The target is a STAS domain-containing protein from Spongiactinospora.

Target sequence: MTEHPSDHAPRRMYGGPFLTVRLDHRDTIRSVLAVDGELDVATAPLLVSAMSKVATGGRRHLTVETGGLVFCDVAGARGLLAGQQRLADRGLTMELANVPGTVRRTLDLTGLLNSFRLVPD

Starting minibinder sequence: DEIDFIEFIRDLLELIYDIIEFLEEIKESVEDPERRSELESAIDRFRDLAENLGDEENRERRVRQVRREFRVAWMIIMEIIEEEEEEE

Computed backbone of the complex, before any changes:
Amino acid sequence: MTEHPSDHAPRRMYGGPFLTVRLDHRDTIRSVLAVDGELDVATAPLLVSAMSKVATGGRRHLTVETGGLVFCDVAGARGLLAGQQRLADRGLTMELANVPGTVRRTLDLTGLLNSFRLVPD
Amino acid sequence: DEIDFIEFIRDLLELIYDIIEFLEEIKESVEDPERRSELESAIDRFRDLAENLGDEENRERRVRQVRREFRVAWMIIMEIIEEEEEEE
């Protein structure tokens, strides 16, 4: 049960004009991906890639912090689902934290709301 | 780097085709002929973009075009749903 000093340092996994993804190893069993910006057909694959990288770490739980999302369409919602499936394939669990009302509406309208564990902050 | 880019394009294509399937399903439930036509046009544009996404020239531009086209299709879906809610 030894922790690396650098495991607690936040790091940016992707930073572009439309989406920023940052990784924070919350503790020895949970990672947090903070996602800011627009999640759509062009940016969703970048988030899926980031989730796949977390899945090869040592942690068993991923929280996707969505409070910074200002846009999410059906492509974004399906990207989240695809990423969740990749995590599940490796035995990890995922939850969405602080889902904004507009994102929650997209999940509802696309029939995907019940596919995710939604938690407050 | 080249492998990461190929995986990104593959993921993007898979996602685009998933979206097309979803839009086809929505189109079948839409009764307004004008809205159905708008969805058909958006689907056709997505198919064309997907078929040409593998071209190496202007790849970033094509991805941006797909982004814009899907945003238009999504706005149409939201308008349809809002219209149905208001009619009830």

All structures and binding outcomes here are computed predictions, not laboratory measurements.

Problem: Trial 1 makes the swap I81M in the starting design, the initial incumbent. Ile81, in the binder's third helix, rests against target Leu109. Is predicted binding impaired?

Solution: No, it is preserved, and the incumbent stays. Met81 reaches the same leucine, so a longer hydrophobic side chain seems to add nothing.

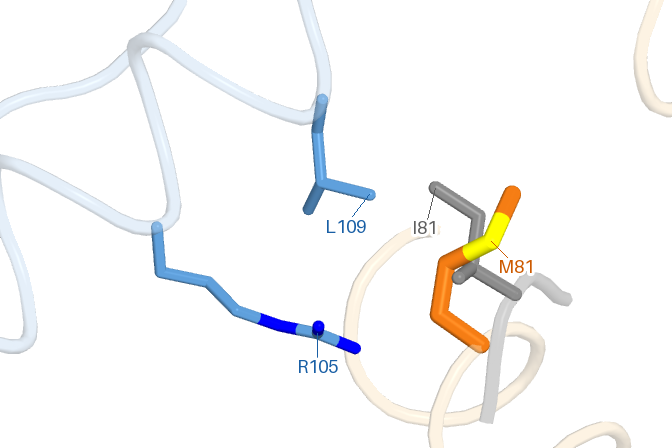
I81M beside target Arg105 and Leu109, with the old side chain gray, the new one orange and target residues blue. In every panel, a dashed line is a polar contact in that particular model; a bond that most other predictions lack is treated as absent in the text.

Problem: Binder Phe70, also in the third helix, lies against target Val41 and Ala75. How does trial 2, F70R, look for predicted binding?

Solution: Very poor. The variant cannot be placed on the target with confidence and is discarded. A charged side chain probably suits this nonpolar patch badly.

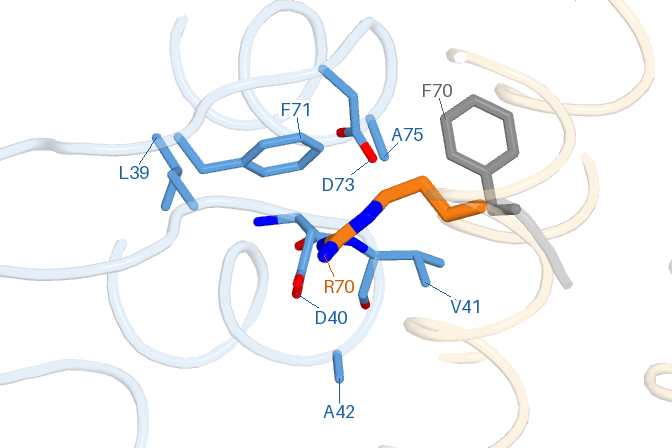
F70R laid onto the earlier pose, near target Asp40, Val41, Asp73 and Ala75.

Problem: Trial 3 is L15I. Leu15, in the binder's first helix, touches target Ala75 and Arg78. Is the variant predicted to strengthen or weaken binding?

Solution: Neither, so the incumbent remains. Ile15 keeps target Arg78 and trades Ala75 for Val74, while binder Val66 loses target Val41. The two isomers appear to offer comparable hydrophobic packing.

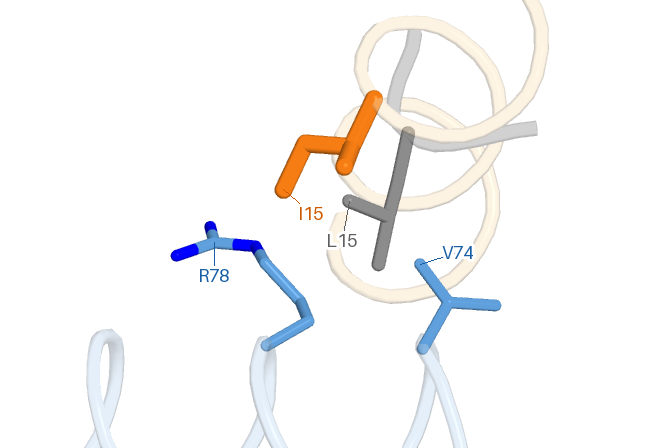
L15I with target Val74 and Arg78, the old binder laid onto the new pose.

Problem: Binder Arg67, in the third helix, forms salt bridges with target Glu38 and Asp40 and also touches Phe18 and Ala42. In trial 4, is R67W expected to outperform the incumbent at binding?

Solution: No, it underperforms badly and is dropped. No reliable pose emerges. Tryptophan is bulky and uncharged, and likely cannot replace arginine beside two carboxylates.

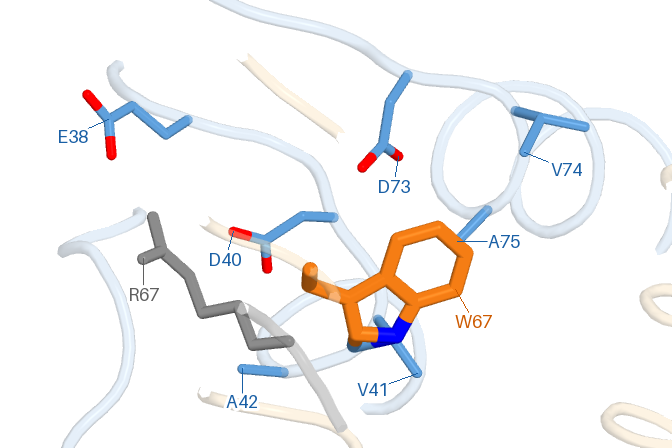
R67W with target residues including Glu38, Asp40, Val41 and Ala42.

Problem: Glu85, near the end of the binder's third helix, makes a salt bridge with target Arg105. Judging by predicted binding, should trial 5's E85A be avoided?

Solution: Not necessarily; it is neutral, and the incumbent holds. Ala85 has no consistent target contact, and binder Met78 loses target Arg105. However, binder Glu82 now pairs with that arginine, which may compensate. Binder Glu14 also gains a salt bridge with target Arg86, and binder Asp11 meets target Pro45.

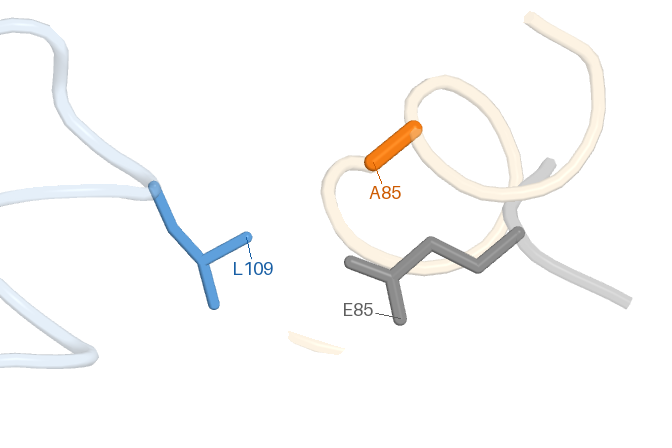
E85A with target Leu109, the old binder laid onto the new pose.

Problem: Phe8, in the binder's first helix, sits against target Pro45. Predict the consequence of trial 6, F8Y, for target engagement.

Solution: Stronger engagement is predicted, and this variant becomes the incumbent. Tyr8 hydrogen-bonds to the backbone of target Ala42 and packs against Ala42, Pro45 and Leu46. Binder Leu15 gains target Val41, while binder Val63 loses target Ala42. The added hydroxyl plausibly anchors the ring without sacrificing its nonpolar contact.

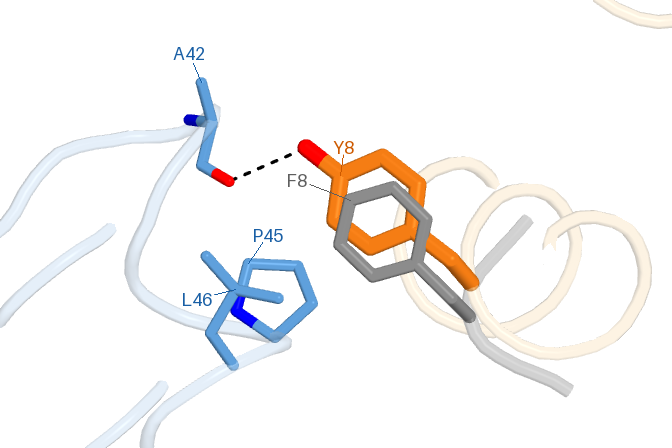
F8Y with target Ala42, Pro45 and Leu46.

Problem: Binder Asp18, in the first helix, lies along target Arg78 and forms a salt bridge with it. Does trial 7, D18F, impair predicted binding?

Solution: No, it is maintained, and the incumbent is unchanged. Phe18 covers target Val74 and Arg78, but binder Ile19 loses target Ala75 and binder Phe22 loses target Val74. The new packing may simply offset these losses and the missing charge pair.

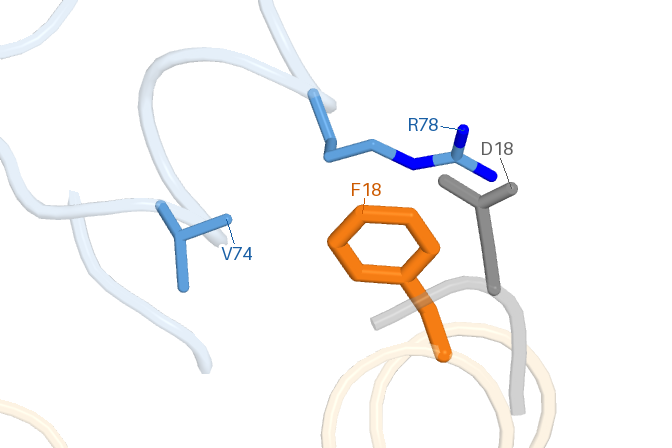
D18F with target Val74 and Arg78.

Problem: Arg71, in the binder's third helix, forms salt bridges with target Glu38 and Asp40 and leans on Phe71. What is the modelled outlook for binding with R71N, trial 8?

Solution: Bleak; binding deteriorates sharply and the swap is rejected. The complex has no trustworthy pose. Short, neutral asparagine presumably lacks both the reach and the charge to serve the acidic pair.

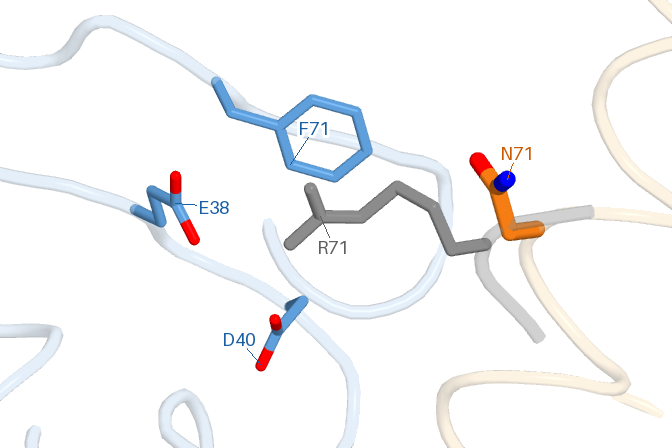
R71N laid onto the earlier pose, with target Glu38, Asp40 and Phe71.

Problem: Trial 9 is F70H. In the incumbent, binder Phe70 contacts target Val41. Is binding predicted to strengthen or weaken?

Solution: Neither; it stays about the same, and the swap is not adopted. His70 keeps target Val41 and hydrogen-bonds to Asp73, while binder Ile19 also reaches target Val41. Unlike arginine, histidine retains an aromatic ring, and its hydrogen bond may balance its weaker hydrophobic character in this design.

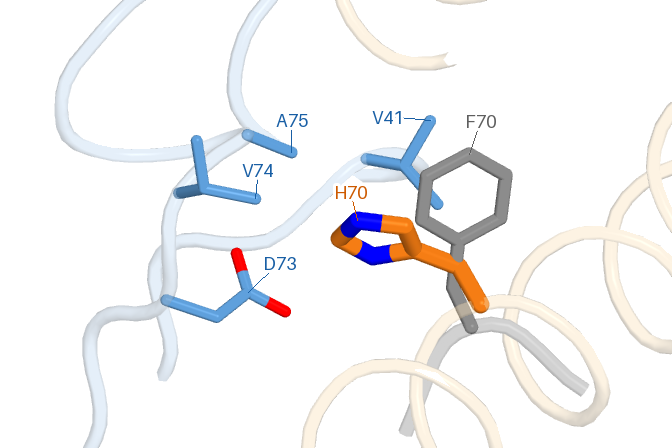
F70H with target Val41, Asp73, Val74 and Ala75.

Problem: Trial 10 makes the swap I81V, where the binder's isoleucine meets target Leu109. Does the variant outperform the incumbent in predicted binding?

Solution: Yes, and it takes over, carrying F8Y/I81V. Val81 touches the same leucine, so the contacts do not explain the gain. Given the neutral result with methionine, a compact side chain may be all this spot needs.

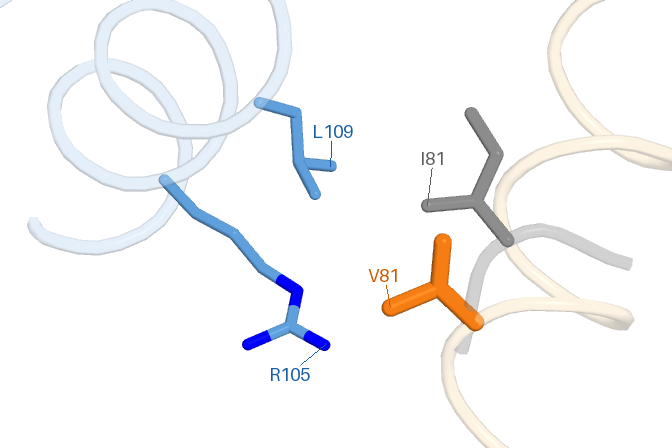
I81V with target Arg105 and Leu109, the old binder laid onto the new pose.

Problem: Binder Met78, in the third helix, nestles against target Arg105 and Leu109. Do the predictions advise against trial 11's M78W?

Solution: Yes, predicted binding drops, so methionine stays. Trp78 keeps both partners and adds target Thr102, which leaves the decline unexplained by contacts alone. The rigid ring may fit less comfortably than a flexible chain.

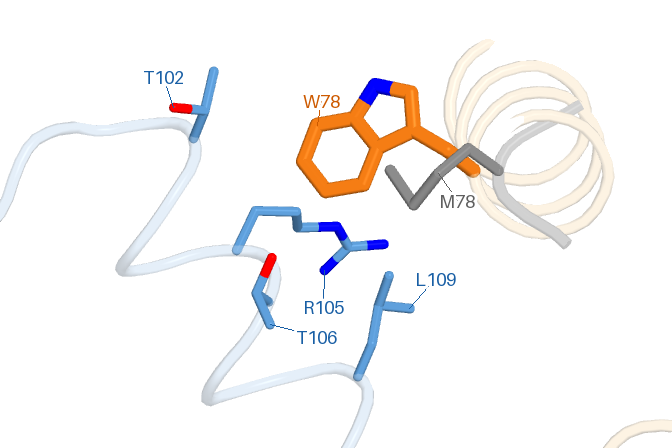
M78W with target Thr102, Arg105, Thr106 and Leu109.

Problem: Trial 12 is R67Y, replacing the binder arginine that pairs with target Glu38 and Asp40 and touches Phe18 and Ala42. Predict the effect on target engagement.

Solution: Weaker engagement is predicted, and the incumbent stands. The pose shifts, with Tyr67 against target Tyr14, Val41 and Ala42 and hydrogen-bonded to the Gly15 backbone. Binder Leu15 gains target Arg78, but binder Tyr8 loses its hydrogen bond and its packing with target Ala42 and Leu46. As with tryptophan, a ring seems a poor exchange for the salt bridges.

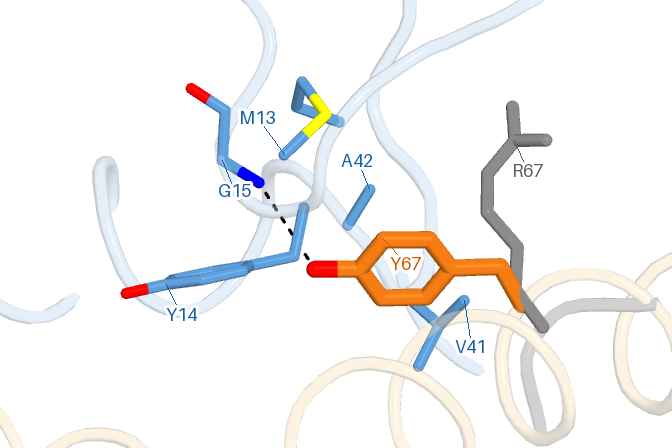
R67Y with target Tyr14, Gly15, Val41 and Ala42, the old binder laid onto the new pose.

Problem: Trial 13 applies F70R to the F8Y/I81V incumbent, in which binder Phe70 touches target Val41, Asp73 and Val74. Is predicted binding impaired?

Solution: Yes, severely, and the swap is discarded. Arg70 forms salt bridges with target Glu38, Asp40 and Asp73 and touches Phe71, but leaves both valines. Binder Arg67 stops packing against target Asp40, and binder Arg71 loses its salt bridge to it. A third arginine probably competes with its neighbors while giving up useful nonpolar packing.

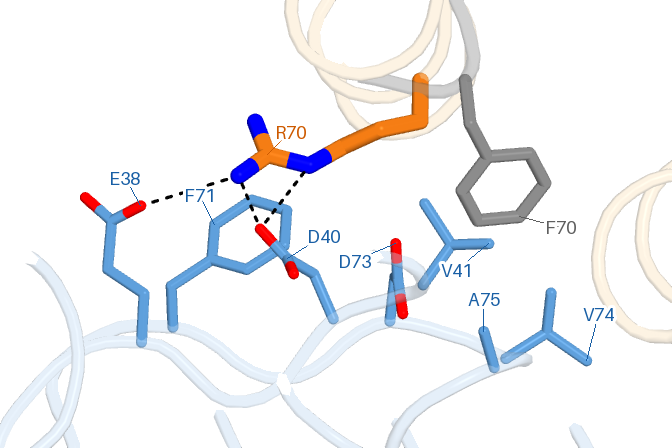
F70R with target residues including Glu38, Asp40, Val41 and Asp73.

Problem: Asp11, in the binder's first helix, only grazes target Pro45 and Arg86 in the incumbent. How does trial 14, D11M, look for predicted binding?

Solution: Promising; binding improves, and F8Y/D11M/I81V is the new incumbent. Met11 settles against target Pro45 and Val48, a nonpolar surface that likely suits it better than aspartate. Binder Glu7 now pairs with target Arg86, and binder Trp74 gains target Thr110. Binder Phe70 trades target Asp73 for Ala75, which binder Ile19 lets go.

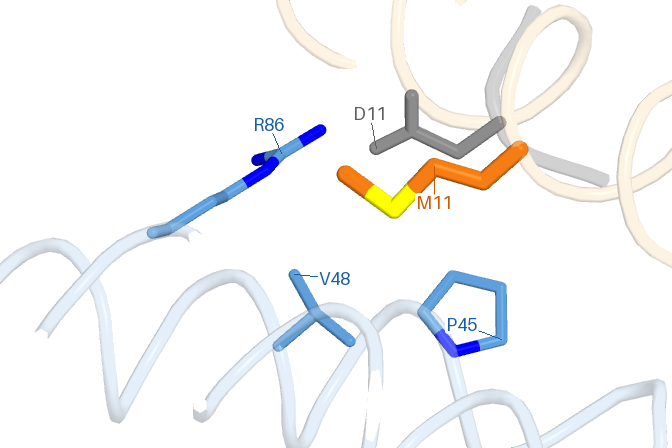
D11M with target Pro45, Val48 and Arg86.

Problem: Binder Leu12, in the first helix, contacts target Val41 and Pro45. Is L12W, trial 15, predicted to strengthen or weaken binding?

Solution: It is predicted to weaken it greatly and is not kept. Trp12 stays on target Val41 and even hydrogen-bonds to its backbone, but loses Pro45. The contacts alone hardly account for so large a fall; the ring may be too bulky here.

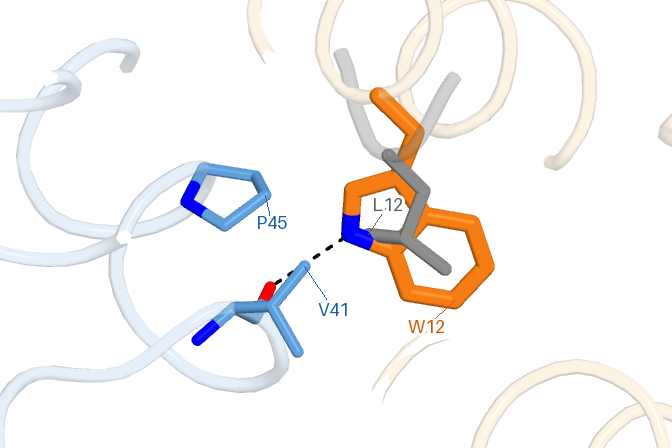
L12W with target Val41 and Pro45.

Problem: Trp74, in the binder's third helix, spans target Phe71, Asp73, Val74, Thr106 and Thr110. In trial 16, is W74M expected to bind better than the incumbent?

Solution: No, it underperforms, so tryptophan remains. Met74 gains target Leu109 but loses Phe71 and Thr110. Binder Leu12 and Leu15 both leave target Pro45, and Leu15 also leaves target Ala75. New contacts from binder Asp18 and Phe22 to target Arg78, and binder Arg67 to target Gly16, apparently fall short. This broad site seems to need a broad ring.

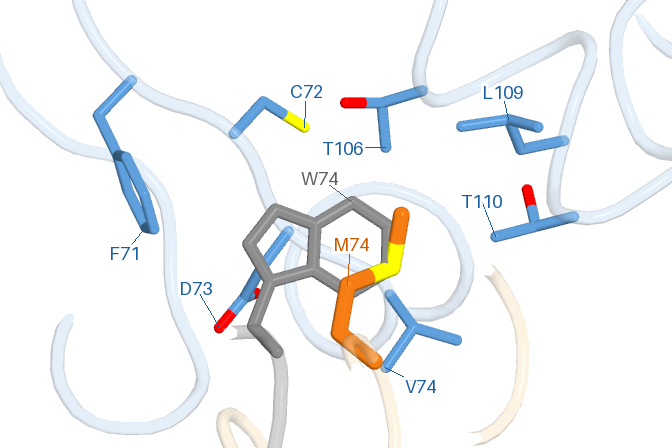
W74M with target residues including Phe71, Val74, Thr106, Leu109 and Thr110.

Problem: Trial 17 is L12M, at the binder leucine that rests on target Val41 and Pro45. On predicted binding, should it be avoided?

Solution: No, it boosts predicted binding and joins the incumbent. Met12 touches only target Val41, so no added contact explains the gain. Both methionine and tryptophan give up target Pro45, which suggests that their opposite outcomes reflect fit, with a slim, flexible chain accommodated more easily.

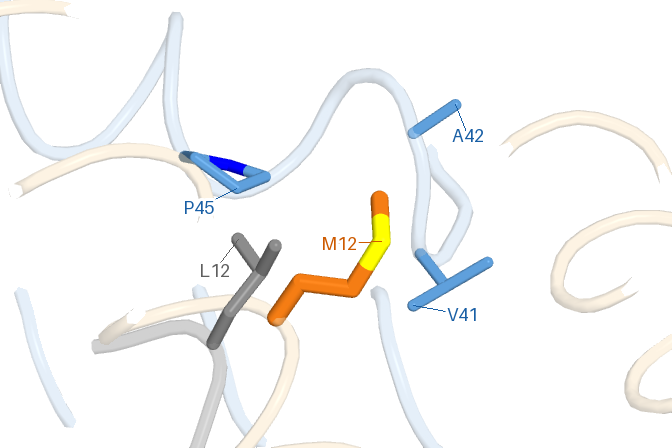
L12M with target Val41, Ala42 and Pro45.

Problem: Trial 18 applies F70H to the present incumbent, where binder Phe70 lies against target Val41 and Ala75. Predict the consequence for target engagement.

Solution: Engagement is expected to weaken, and phenylalanine stays. His70 keeps both contacts and hydrogen-bonds to target Asp73, while binder Ile19 moves from target Val74 to Val41 and Ala75. The contacts do not show why a previously neutral swap now costs something. Perhaps the more hydrophobic surroundings left by the intervening swaps favor the less polar ring.

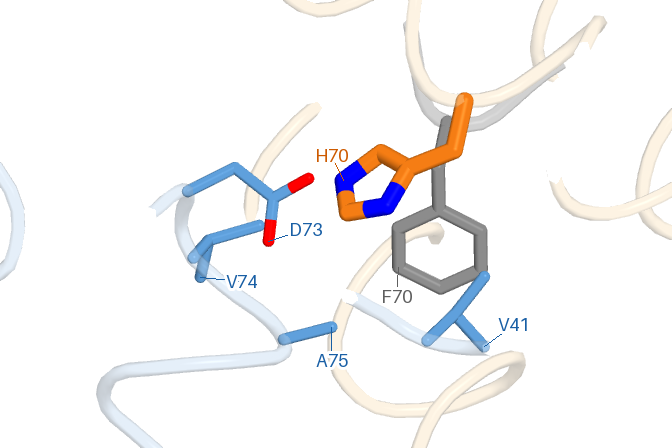
F70H with target Val41, Asp73, Val74 and Ala75.

The best design overall is F8Y/D11M/L12M/I81V, which has a confidently modelled interface and is predicted to bind far better than the start.

Final sequence: DEIDFIEYIRMMLELIYDIIEFLEEIKESVEDPERRSELESAIDRFRDLAENLGDEENRERRVRQVRREFRVAWMIIMEIVEEEEEEE

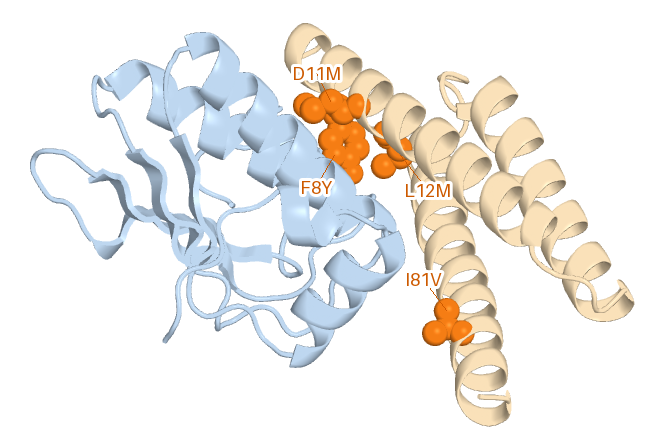
The final complex, with the target pale blue, the binder pale orange and the side chains that differ from the start as orange spheres.

For this target, the predictions favor arginines at binder positions 67 and 71, facing target Glu38 and Asp40. Beside them, they favor phenylalanine at binder position 70 over target Val41 and Ala75, and tryptophan at binder position 74 across target Phe71, Val74 and the nearby threonines. On the binder's first helix, they prefer Tyr8 for its hydrogen bond to the target Ala42 backbone, Met11 against target Pro45 and Val48, and Met12 against target Val41. Target Leu109 is best served, among the residues tried, by binder Met78 and a small Val81. Binder positions 15, 18 and 85 each tolerate the one swap tested.

The predictions discourage replacing either of the two arginines with an uncharged residue, putting arginine or histidine at binder position 70, shrinking binder Trp74, and placing tryptophan at binder position 12 or 78. An extra hydrogen bond or salt bridge is not enough to improve predicted binding when the side chain otherwise suits its site poorly.